Client: The target is a helix-hairpin-helix domain-containing protein from Gammaproteobacteria, possibly just one domain of it: MNQSLHSELFRVTSIPYSSSSYVIFSGIPLNDETSQIKDGKYYVTIKARPDTLPAQPSQGQQWTVHGKPLIERVEIGDVVMQQHTYESPEHVICTLPETGEQLIQFIAKEPDFKGIGLGKARALWQLLGEQFHATLRTDTPESRERLKGILSDVSIDALFNGYAKYKNLNHCNWMAECRIPSPIQQRILKFHGESSVDAIKANPYLLVGFGMGFEDVDALSQTKFEVELKDPTRLSPRCQNSCRLI

The starting binder is a nanobody: QVQLQESGGGLVQAGGSLRLSCAASGRTVSTADFGWFRQAPGKEREFVATVNWNGRSTVYADFVKGRFTLSRDNAKNMVYLQMNSLKPEDTAVYYCGALVNIVDLGIGGPNMYWGQGTQVTVSS

Co-folded model of the target and the binder:
């Protein structure tokens, strides 16, 4: 009807409900500097099944959602504000800070990184730099050994265990750039794991078996797949993608 | 800020029906989204169904499979869950939940308020 399509970037500030079968999370918009955003405040709220999301929601994360929200004005005490609510959105992206103070704050504020405060987060940034995400994505004896100078064994366990929820994020982001819906991304990852991107490149029509519409798959298959698997924290302007031809 | 009182639970035979009610009161009730959740002993509280404040969007857990119907009466501030074709695995304490927008813009957002729960027991 008269719903308009939105694309909203936000930082998670509240998780009112979270279970294995359903999650409600919300945040403050981080959209560009348009004057309407600066003049008013609103919340973006997502209600979804966790098994359709690229990551388990957590405070401090950055998310982008594409879809048609239910928009309402709400009164909270003397304040009037808007709420943008997405029910089971099919196109969501979770991005992590890549460098610097934003990454330090992410590490320190992630609830699952138990025992890692701001000081240890800064030391991790100084040790790993831009290799932070790549290091944590691969839990090996070598990766753990690099951290022993800064973290206790308990904190190293907490860090790798807490980071595990992001392990597929670069695959999810690649699939999102190809306009593959987030629920379908998760189904493919469950079946094909780390081979998911390669399997799609080899035969895009496998996506029909995971629930993507044939016409959408047919359009995707006629596009060159020259997008390399991306670190979710890196963007290369020159490599930004044949998959985004839509 | 929001108070929720469930009623309508009880003992019913498999295949039977129950209608749960949630009476809501408080300052922000008219703009709250409502839901039903359930918790069996030793298990986490799980989502059953939600409806937004204007009644236009209703979402059900997969296990419902058309057996339950959520409805809302804004004039009475009531939320209902009609449960049909009940099974023994539906046995649980059922909670009404309200998602209410919160004023604390610096650290907050919508928050969840809970009722006391009503026991539903389905005998085989």

Where do they meet?

Consultant: Mainly on the target's strands, around Y17, Y22, Y43, K47 and E72, and on neighboring loops. The binder uses all three CDR loops and part of its framework. Numbering runs sequentially along each chain, without an antibody scheme. Every structure and binding outcome here is a prediction, with nothing measured. Each mutant is compared with the parent, the best design so far.

Client: Take G to R at position 108 in CDR3, where the glycine's backbone hydrogen-bonds to target T13 and Y43. Does that help or hurt binding?

Consultant: Neither, by prediction. Arginine only grazes target T13, Y43 and Q59, so those bonds seem dispensable.

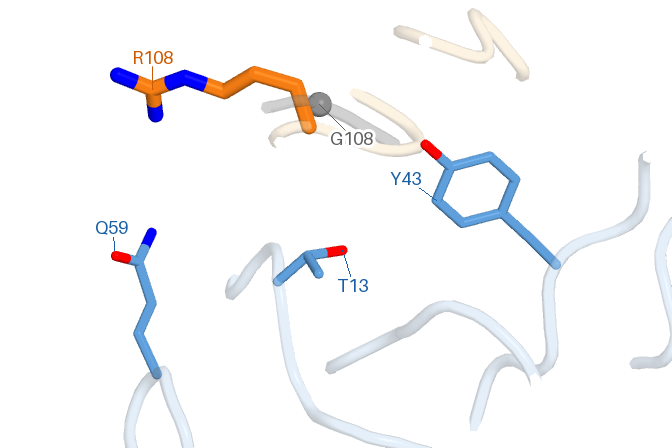
G to R at position 108 near target T13, Y43 and Q59, with the old side chain gray, the new one orange and target residues blue. In every panel, a dashed line is a polar contact in that particular model; some don't hold up in repeat predictions, and the text doesn't count them.

Client: In CDR3, I102 brushes target Y43 and I76. Suppose I claim that I to L at position 102 makes a better binder. Do you agree?

Consultant: I disagree; predicted binding is about equal. Leucine skims target M81 instead, exchanging one marginal hydrophobic contact for another.

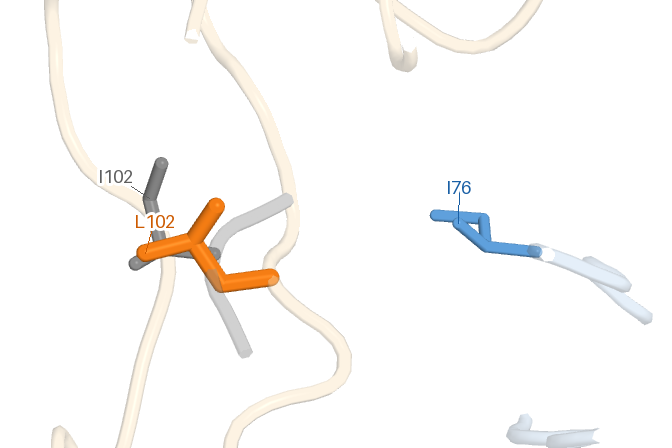
I to L at position 102, with target I76.

Client: V59 in CDR2 rests against target E87. Tell me plainly, does V to T at position 59 help or harm?

Consultant: Neither, really, in the model. The similarly shaped threonine has less contact with E87, while binder I102 settles against target V74.

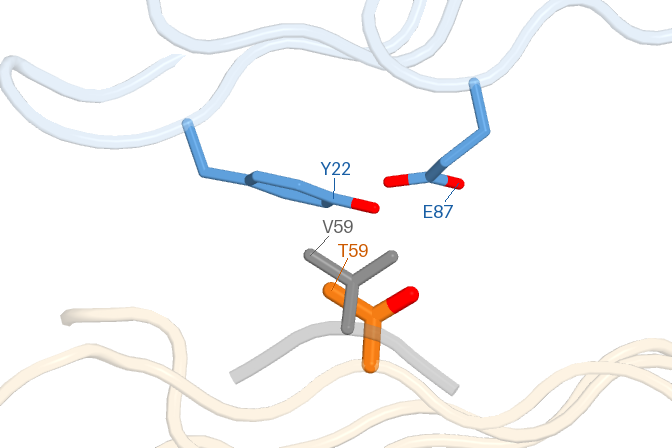
V to T at position 59, with target Y22 and E87.

Client: N101 in CDR3 lies against target Q83 and hydrogen-bonds to it. Is N to S at position 101 likely to make the binder stickier?

Consultant: Yes, it is predicted to be stickier, and this mutant becomes the parent. Serine makes only light contact with target Y43, M81 and Q83, so new bonds don't explain the gain. Perhaps a smaller polar side chain lets the loop sit more comfortably.

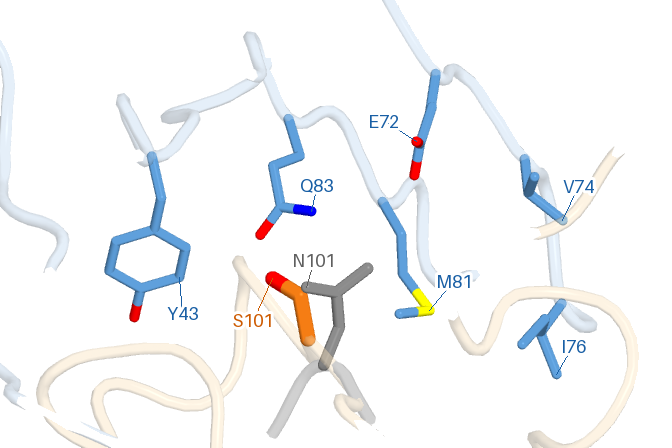
N to S at position 101, with target residues including Y43, M81 and Q83.

Client: F34 in CDR1 has no consistent contact with the target. Would F to V at position 34 count as affinity maturation?

Consultant: No, predicted affinity stays flat. Valine doesn't engage the target either, which probably explains the indifference.

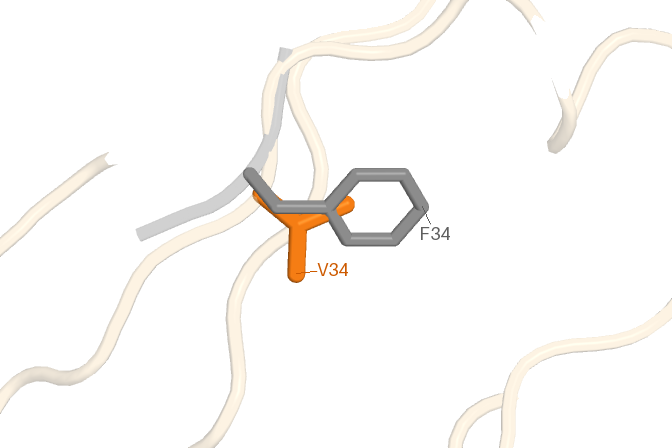
F to V at position 34, with no target residue near enough to draw.

Client: T50 in CDR2 just reaches target Y22 and K47. Does T to E at position 50 give a weaker or stronger partner?

Consultant: Apparently neither, as modelled. Glutamate hydrogen-bonds to Y22 and forms a salt bridge with K47, but also sits near the target's negative E87. Repulsion and the cost of shedding water may cancel the attraction.

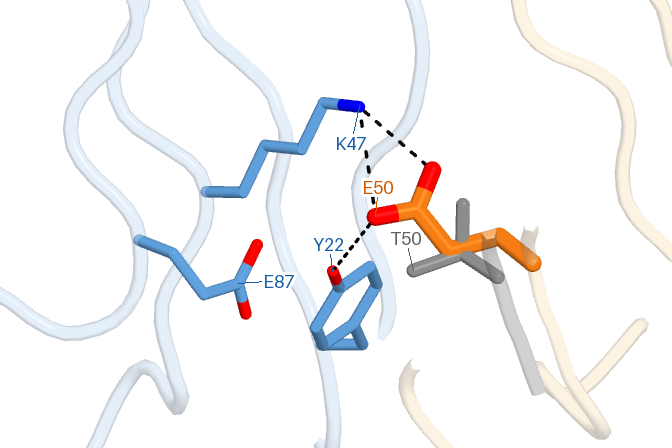
T to E at position 50, with target Y22, K47 and E87.

Client: N54 in CDR2 grazes target L70. Does N to M at position 54 help or hurt?

Consultant: The prediction says neither. Methionine leans on target E72, though a greasy side chain probably gains little from an acidic neighbor.

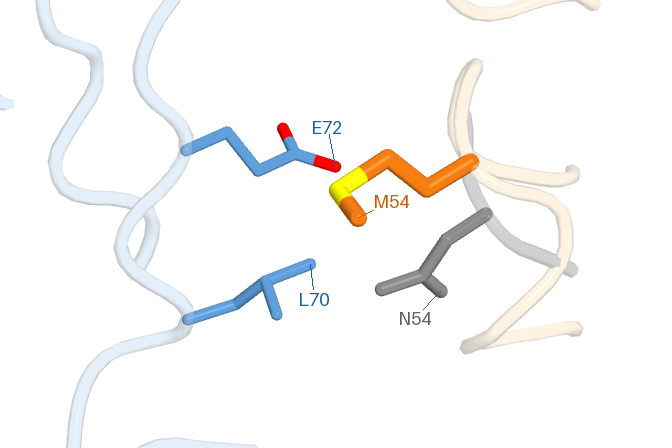
N to M at position 54, with target L70 and E72.

Client: Now N to S at position 54 together with V to L at position 103. N54 grazes target L70, and V103 in CDR3 sits against target K41, M81 and Q82. Would you agree that this mutant binds better?

Consultant: I agree, it is predicted to bind better, and both changes pass into the new parent. Serine hydrogen-bonds to target E72, while leucine contacts K41, Y43 and M81. A hydroxyl suits a carboxylate, and leucine extends the hydrophobic reach, but neither change can be credited separately.

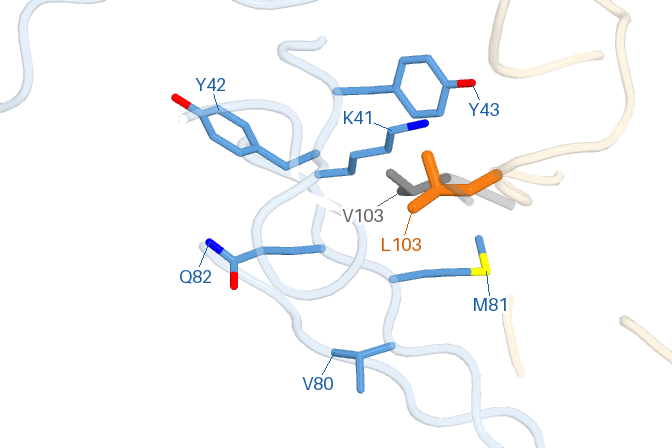
V to L at position 103, with target residues including K41, Y43, M81 and Q82.

Client: Consider R to K at position 56 with L to V at position 99. R56 in CDR2 skims target L70, I71 and E72, and L99 in CDR3 rests on target P16. Plainly, help or harm?

Consultant: It harms predicted binding greatly. Lysine brushes only E72, and valine still meets P16. Binder E44 loses its packing with target S19, and binder L103 with target Y43. The shorter valine might loosen CDR3's seating, but either change could be responsible.

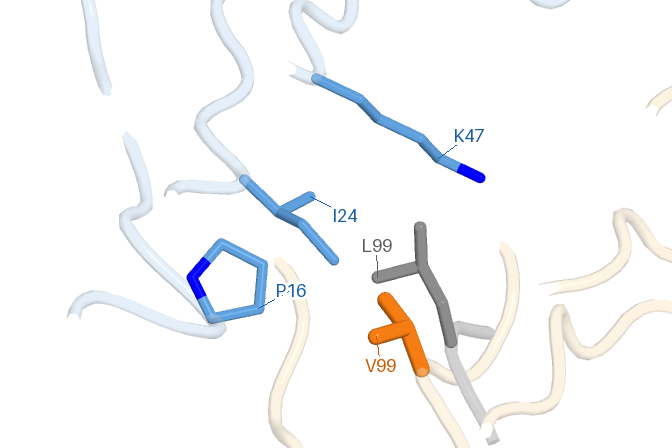
L to V at position 99, with target P16, I24 and K47.

Client: Binder L103 nestles against target K41, Y43 and M81. Is L to F at position 103 likely to be stickier?

Consultant: No, the model makes it less sticky. Phenylalanine keeps Y43 and M81 but gives up K41, and binder W53 loses target V74. A rigid ring may fit this patch less well than leucine.

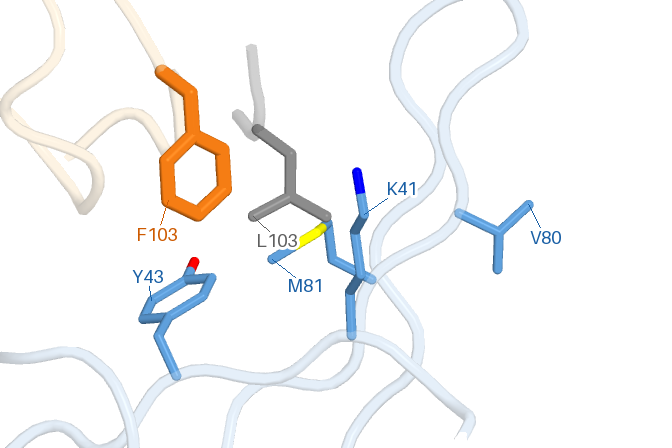
L to F at position 103, with target K41, Y43, V80 and M81.

Client: What about D to N at position 33 with P to R at position 110? D33 in CDR1 forms a salt bridge with target K47, close to the like-charged E72. P110 in CDR3 lies against target S26 and Y43, with a backbone hydrogen bond to S14. Does this mature affinity?

Consultant: No, it erodes predicted affinity severely, and the binder cannot be placed reliably. Asparagine removes the charge facing K47, while arginine replaces a compact, loop-stiffening residue with a long charged one. Either could be the cause.

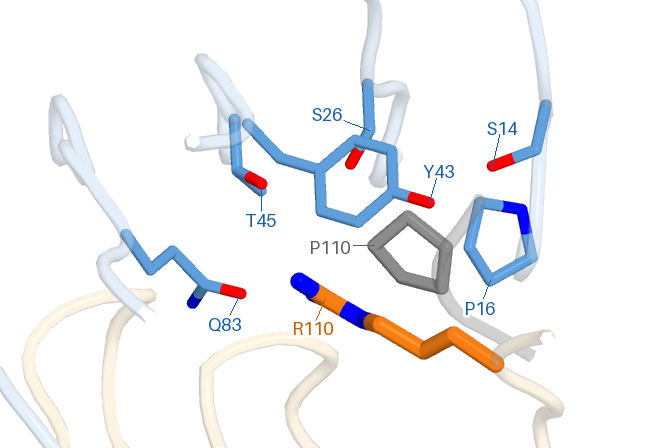
P to R at position 110, laid onto the parent's pose, with target residues including S14, S26 and Y43.

Client: G109 in CDR3 lightly touches target T13, S14 and Y43. With G to Y at position 109, is the binder weaker or stronger?

Consultant: Neither, it appears from the prediction. Tyrosine lies against T13. Binder T28 gains target I76, and binder I102 gains V74 and I76, while binder L103 loses Y43. The extra contact brings no clear benefit.

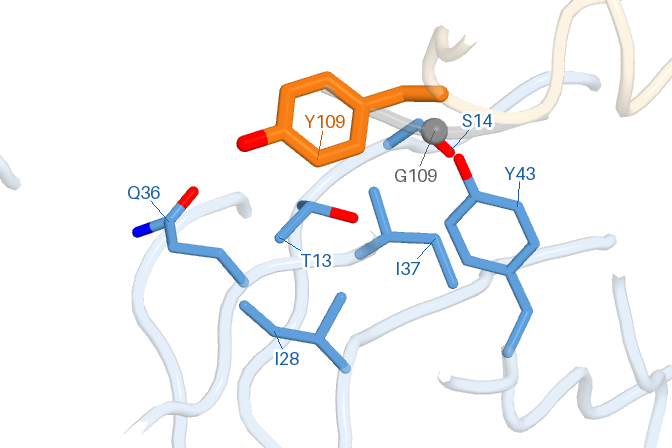
G to Y at position 109, with target residues including T13, S14 and Y43.

Client: Take R to Q at position 56 with M to V at position 112. R56 skims target L70, I71 and E72, and M112 in CDR3 rests on target P16. Does the pair help or hurt?

Consultant: It hurts predicted binding badly, leaving no trustworthy docking arrangement. Valine may be too short to cover P16, or the lost positive charge may matter near E72. Both mutants that replace R56 fare very poorly, but both also shorten a residue touching P16, so the cause stays open.

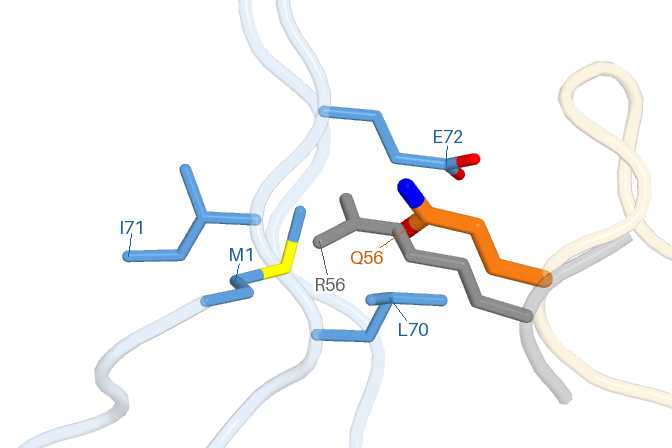
R to Q at position 56, with target M1, L70, I71 and E72.

Client: Back to binder L103, against target K41, Y43 and M81. Say I claim that L to W at position 103 binds better. Agree or disagree?

Consultant: I disagree; it is computed to bind worse. Tryptophan reaches the same residues, but framework F47 loses its backbone hydrogen bond to target Y17. Taken with phenylalanine, this suggests that aromatic bulk here disturbs the fit elsewhere.

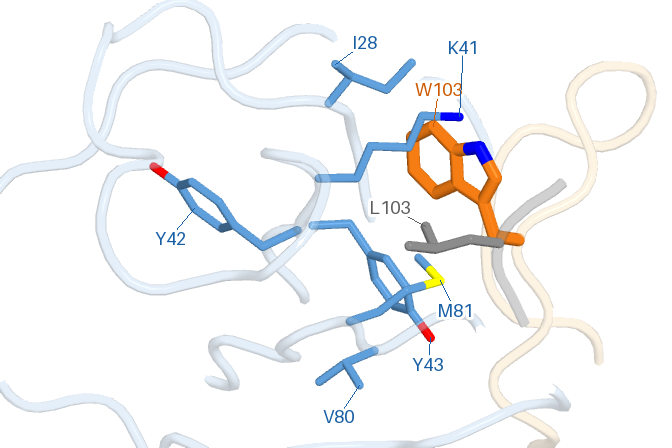
L to W at position 103, with target residues including K41, Y43 and M81.

Client: W53 in CDR2 hydrogen-bonds to target E72 and lies against E72 and V74. Tell me plainly whether W to P at position 53 helps or harms.

Consultant: It helps in the prediction, and this mutant becomes the parent. Proline keeps only the packing with E72. Binder D33 gains a hydrogen bond to target Q83, and binder T50 now touches and hydrogen-bonds to target K47. Meanwhile, binder S101 loses its hydrogen bond to Q83, and binder L103 leaves target Y43. The benefit may come from the loops resettling once tryptophan is gone.

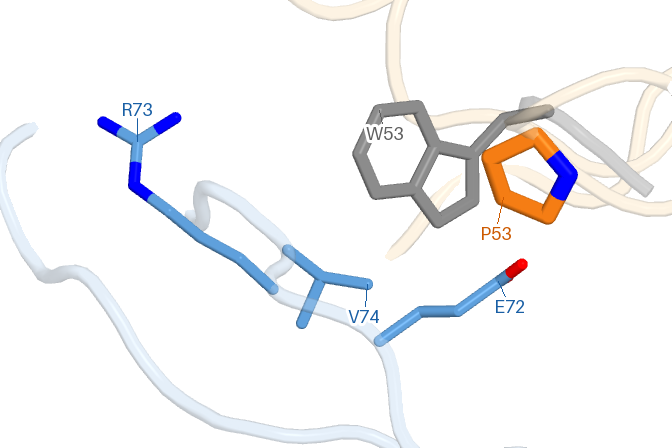
W to P at position 53, with target E72, R73 and V74.

Client: In CDR3, I107 sits on target I28 and G108 grazes target Y43. Is I to Y at position 107 with G to I at position 108 likely to be stickier?

Consultant: No, predicted binding is essentially unchanged. Tyrosine touches and hydrogen-bonds to target S14. The new isoleucine meets target Y43 and M81, and its backbone bonds to T13. These gains may merely offset the lost I28 contact and glycine's flexibility.

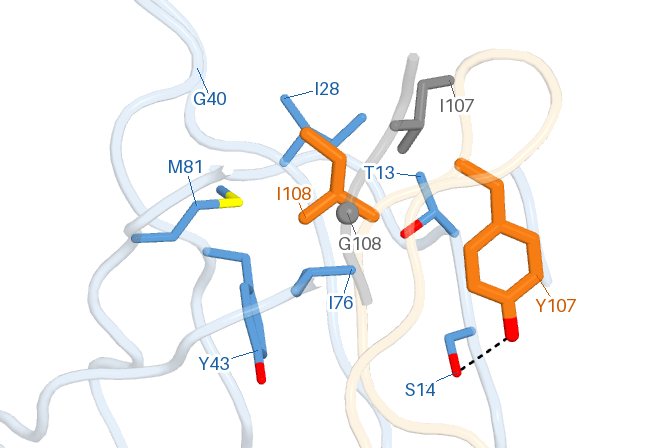
I to Y at position 107 and G to I at position 108, with target residues including T13, S14, I28, Y43 and M81.

Client: Binder P53 rests against target E72. Would P to Y at position 53 mature affinity?

Consultant: No, modelled affinity stays level. Tyrosine covers target E72, V74 and M81. Binder R27 gains target V79, binder T31 gains M81, and the backbone of binder S54 bonds to E72. However, binder D33 loses its bond to target Q83, and binder T50 its hold on K47. These look like comparable arrangements, so small size alone can't explain proline's advantage over tryptophan.

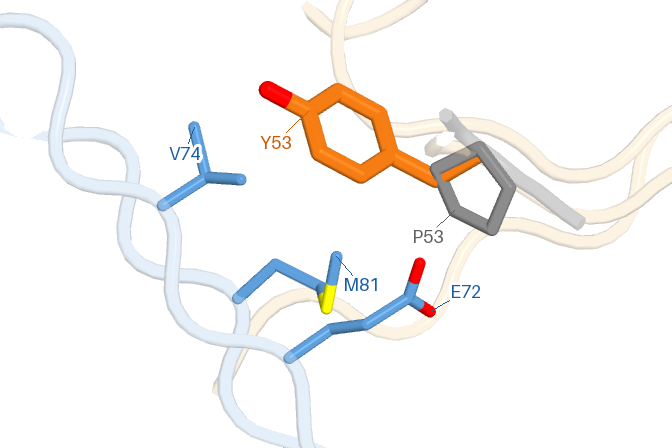
P to Y at position 53, with target E72, V74 and M81.

Client: Which design comes out best overall?

Consultant: The one carrying W to P at position 53, N to S at position 54, N to S at position 101 and V to L at position 103. Its interface is modelled with confidence, and it is predicted to bind far better than the start: QVQLQESGGGLVQAGGSLRLSCAASGRTVSTADFGWFRQAPGKEREFVATVNPSGRSTVYADFVKGRFTLSRDNAKNMVYLQMNSLKPEDTAVYYCGALVSILDLGIGGPNMYWGQGTQVTVSS

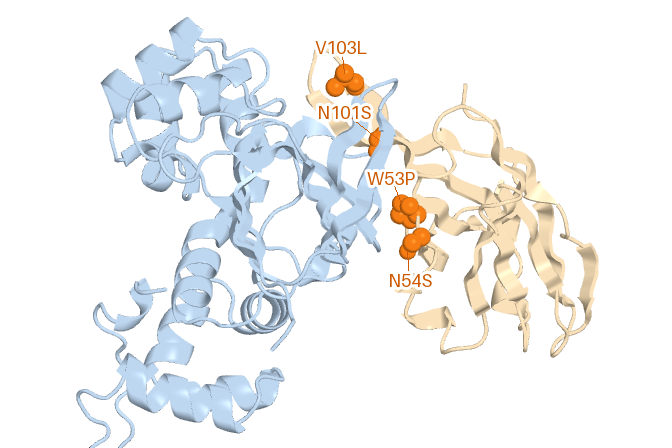
The final complex, with the target pale blue, the binder pale orange and side chains that differ from the start as orange spheres.

Client: What does this target want from a binder?

Consultant: The predictions favor hydrophobic cover for target P16 and Y17. Binder L99, P110 and M112 surround P16, while framework F37, F47 and W114 meet Y17. Around these, binder D33 and D62 pair with target K47 and R49, and binder E44 hydrogen-bonds to target S20. The framework contacts persist, though no mutant tests them.

They also favor serine at binder position 101, which ends up hydrogen-bonded to target Y43, and leucine over aromatic rings at 103, finally beside target I76 and V79. Near target E72, proline or tyrosine suits binder position 53, and serine fits at 54, though it is never tested alone.

Extra bulk at binder positions 107 to 109, or an added acid at 50, brings no predicted gain. The largest predicted losses come from paired changes involving binder D33 and P110, or R56 with L99 or M112, so those residues are best kept until single changes show which ones matter.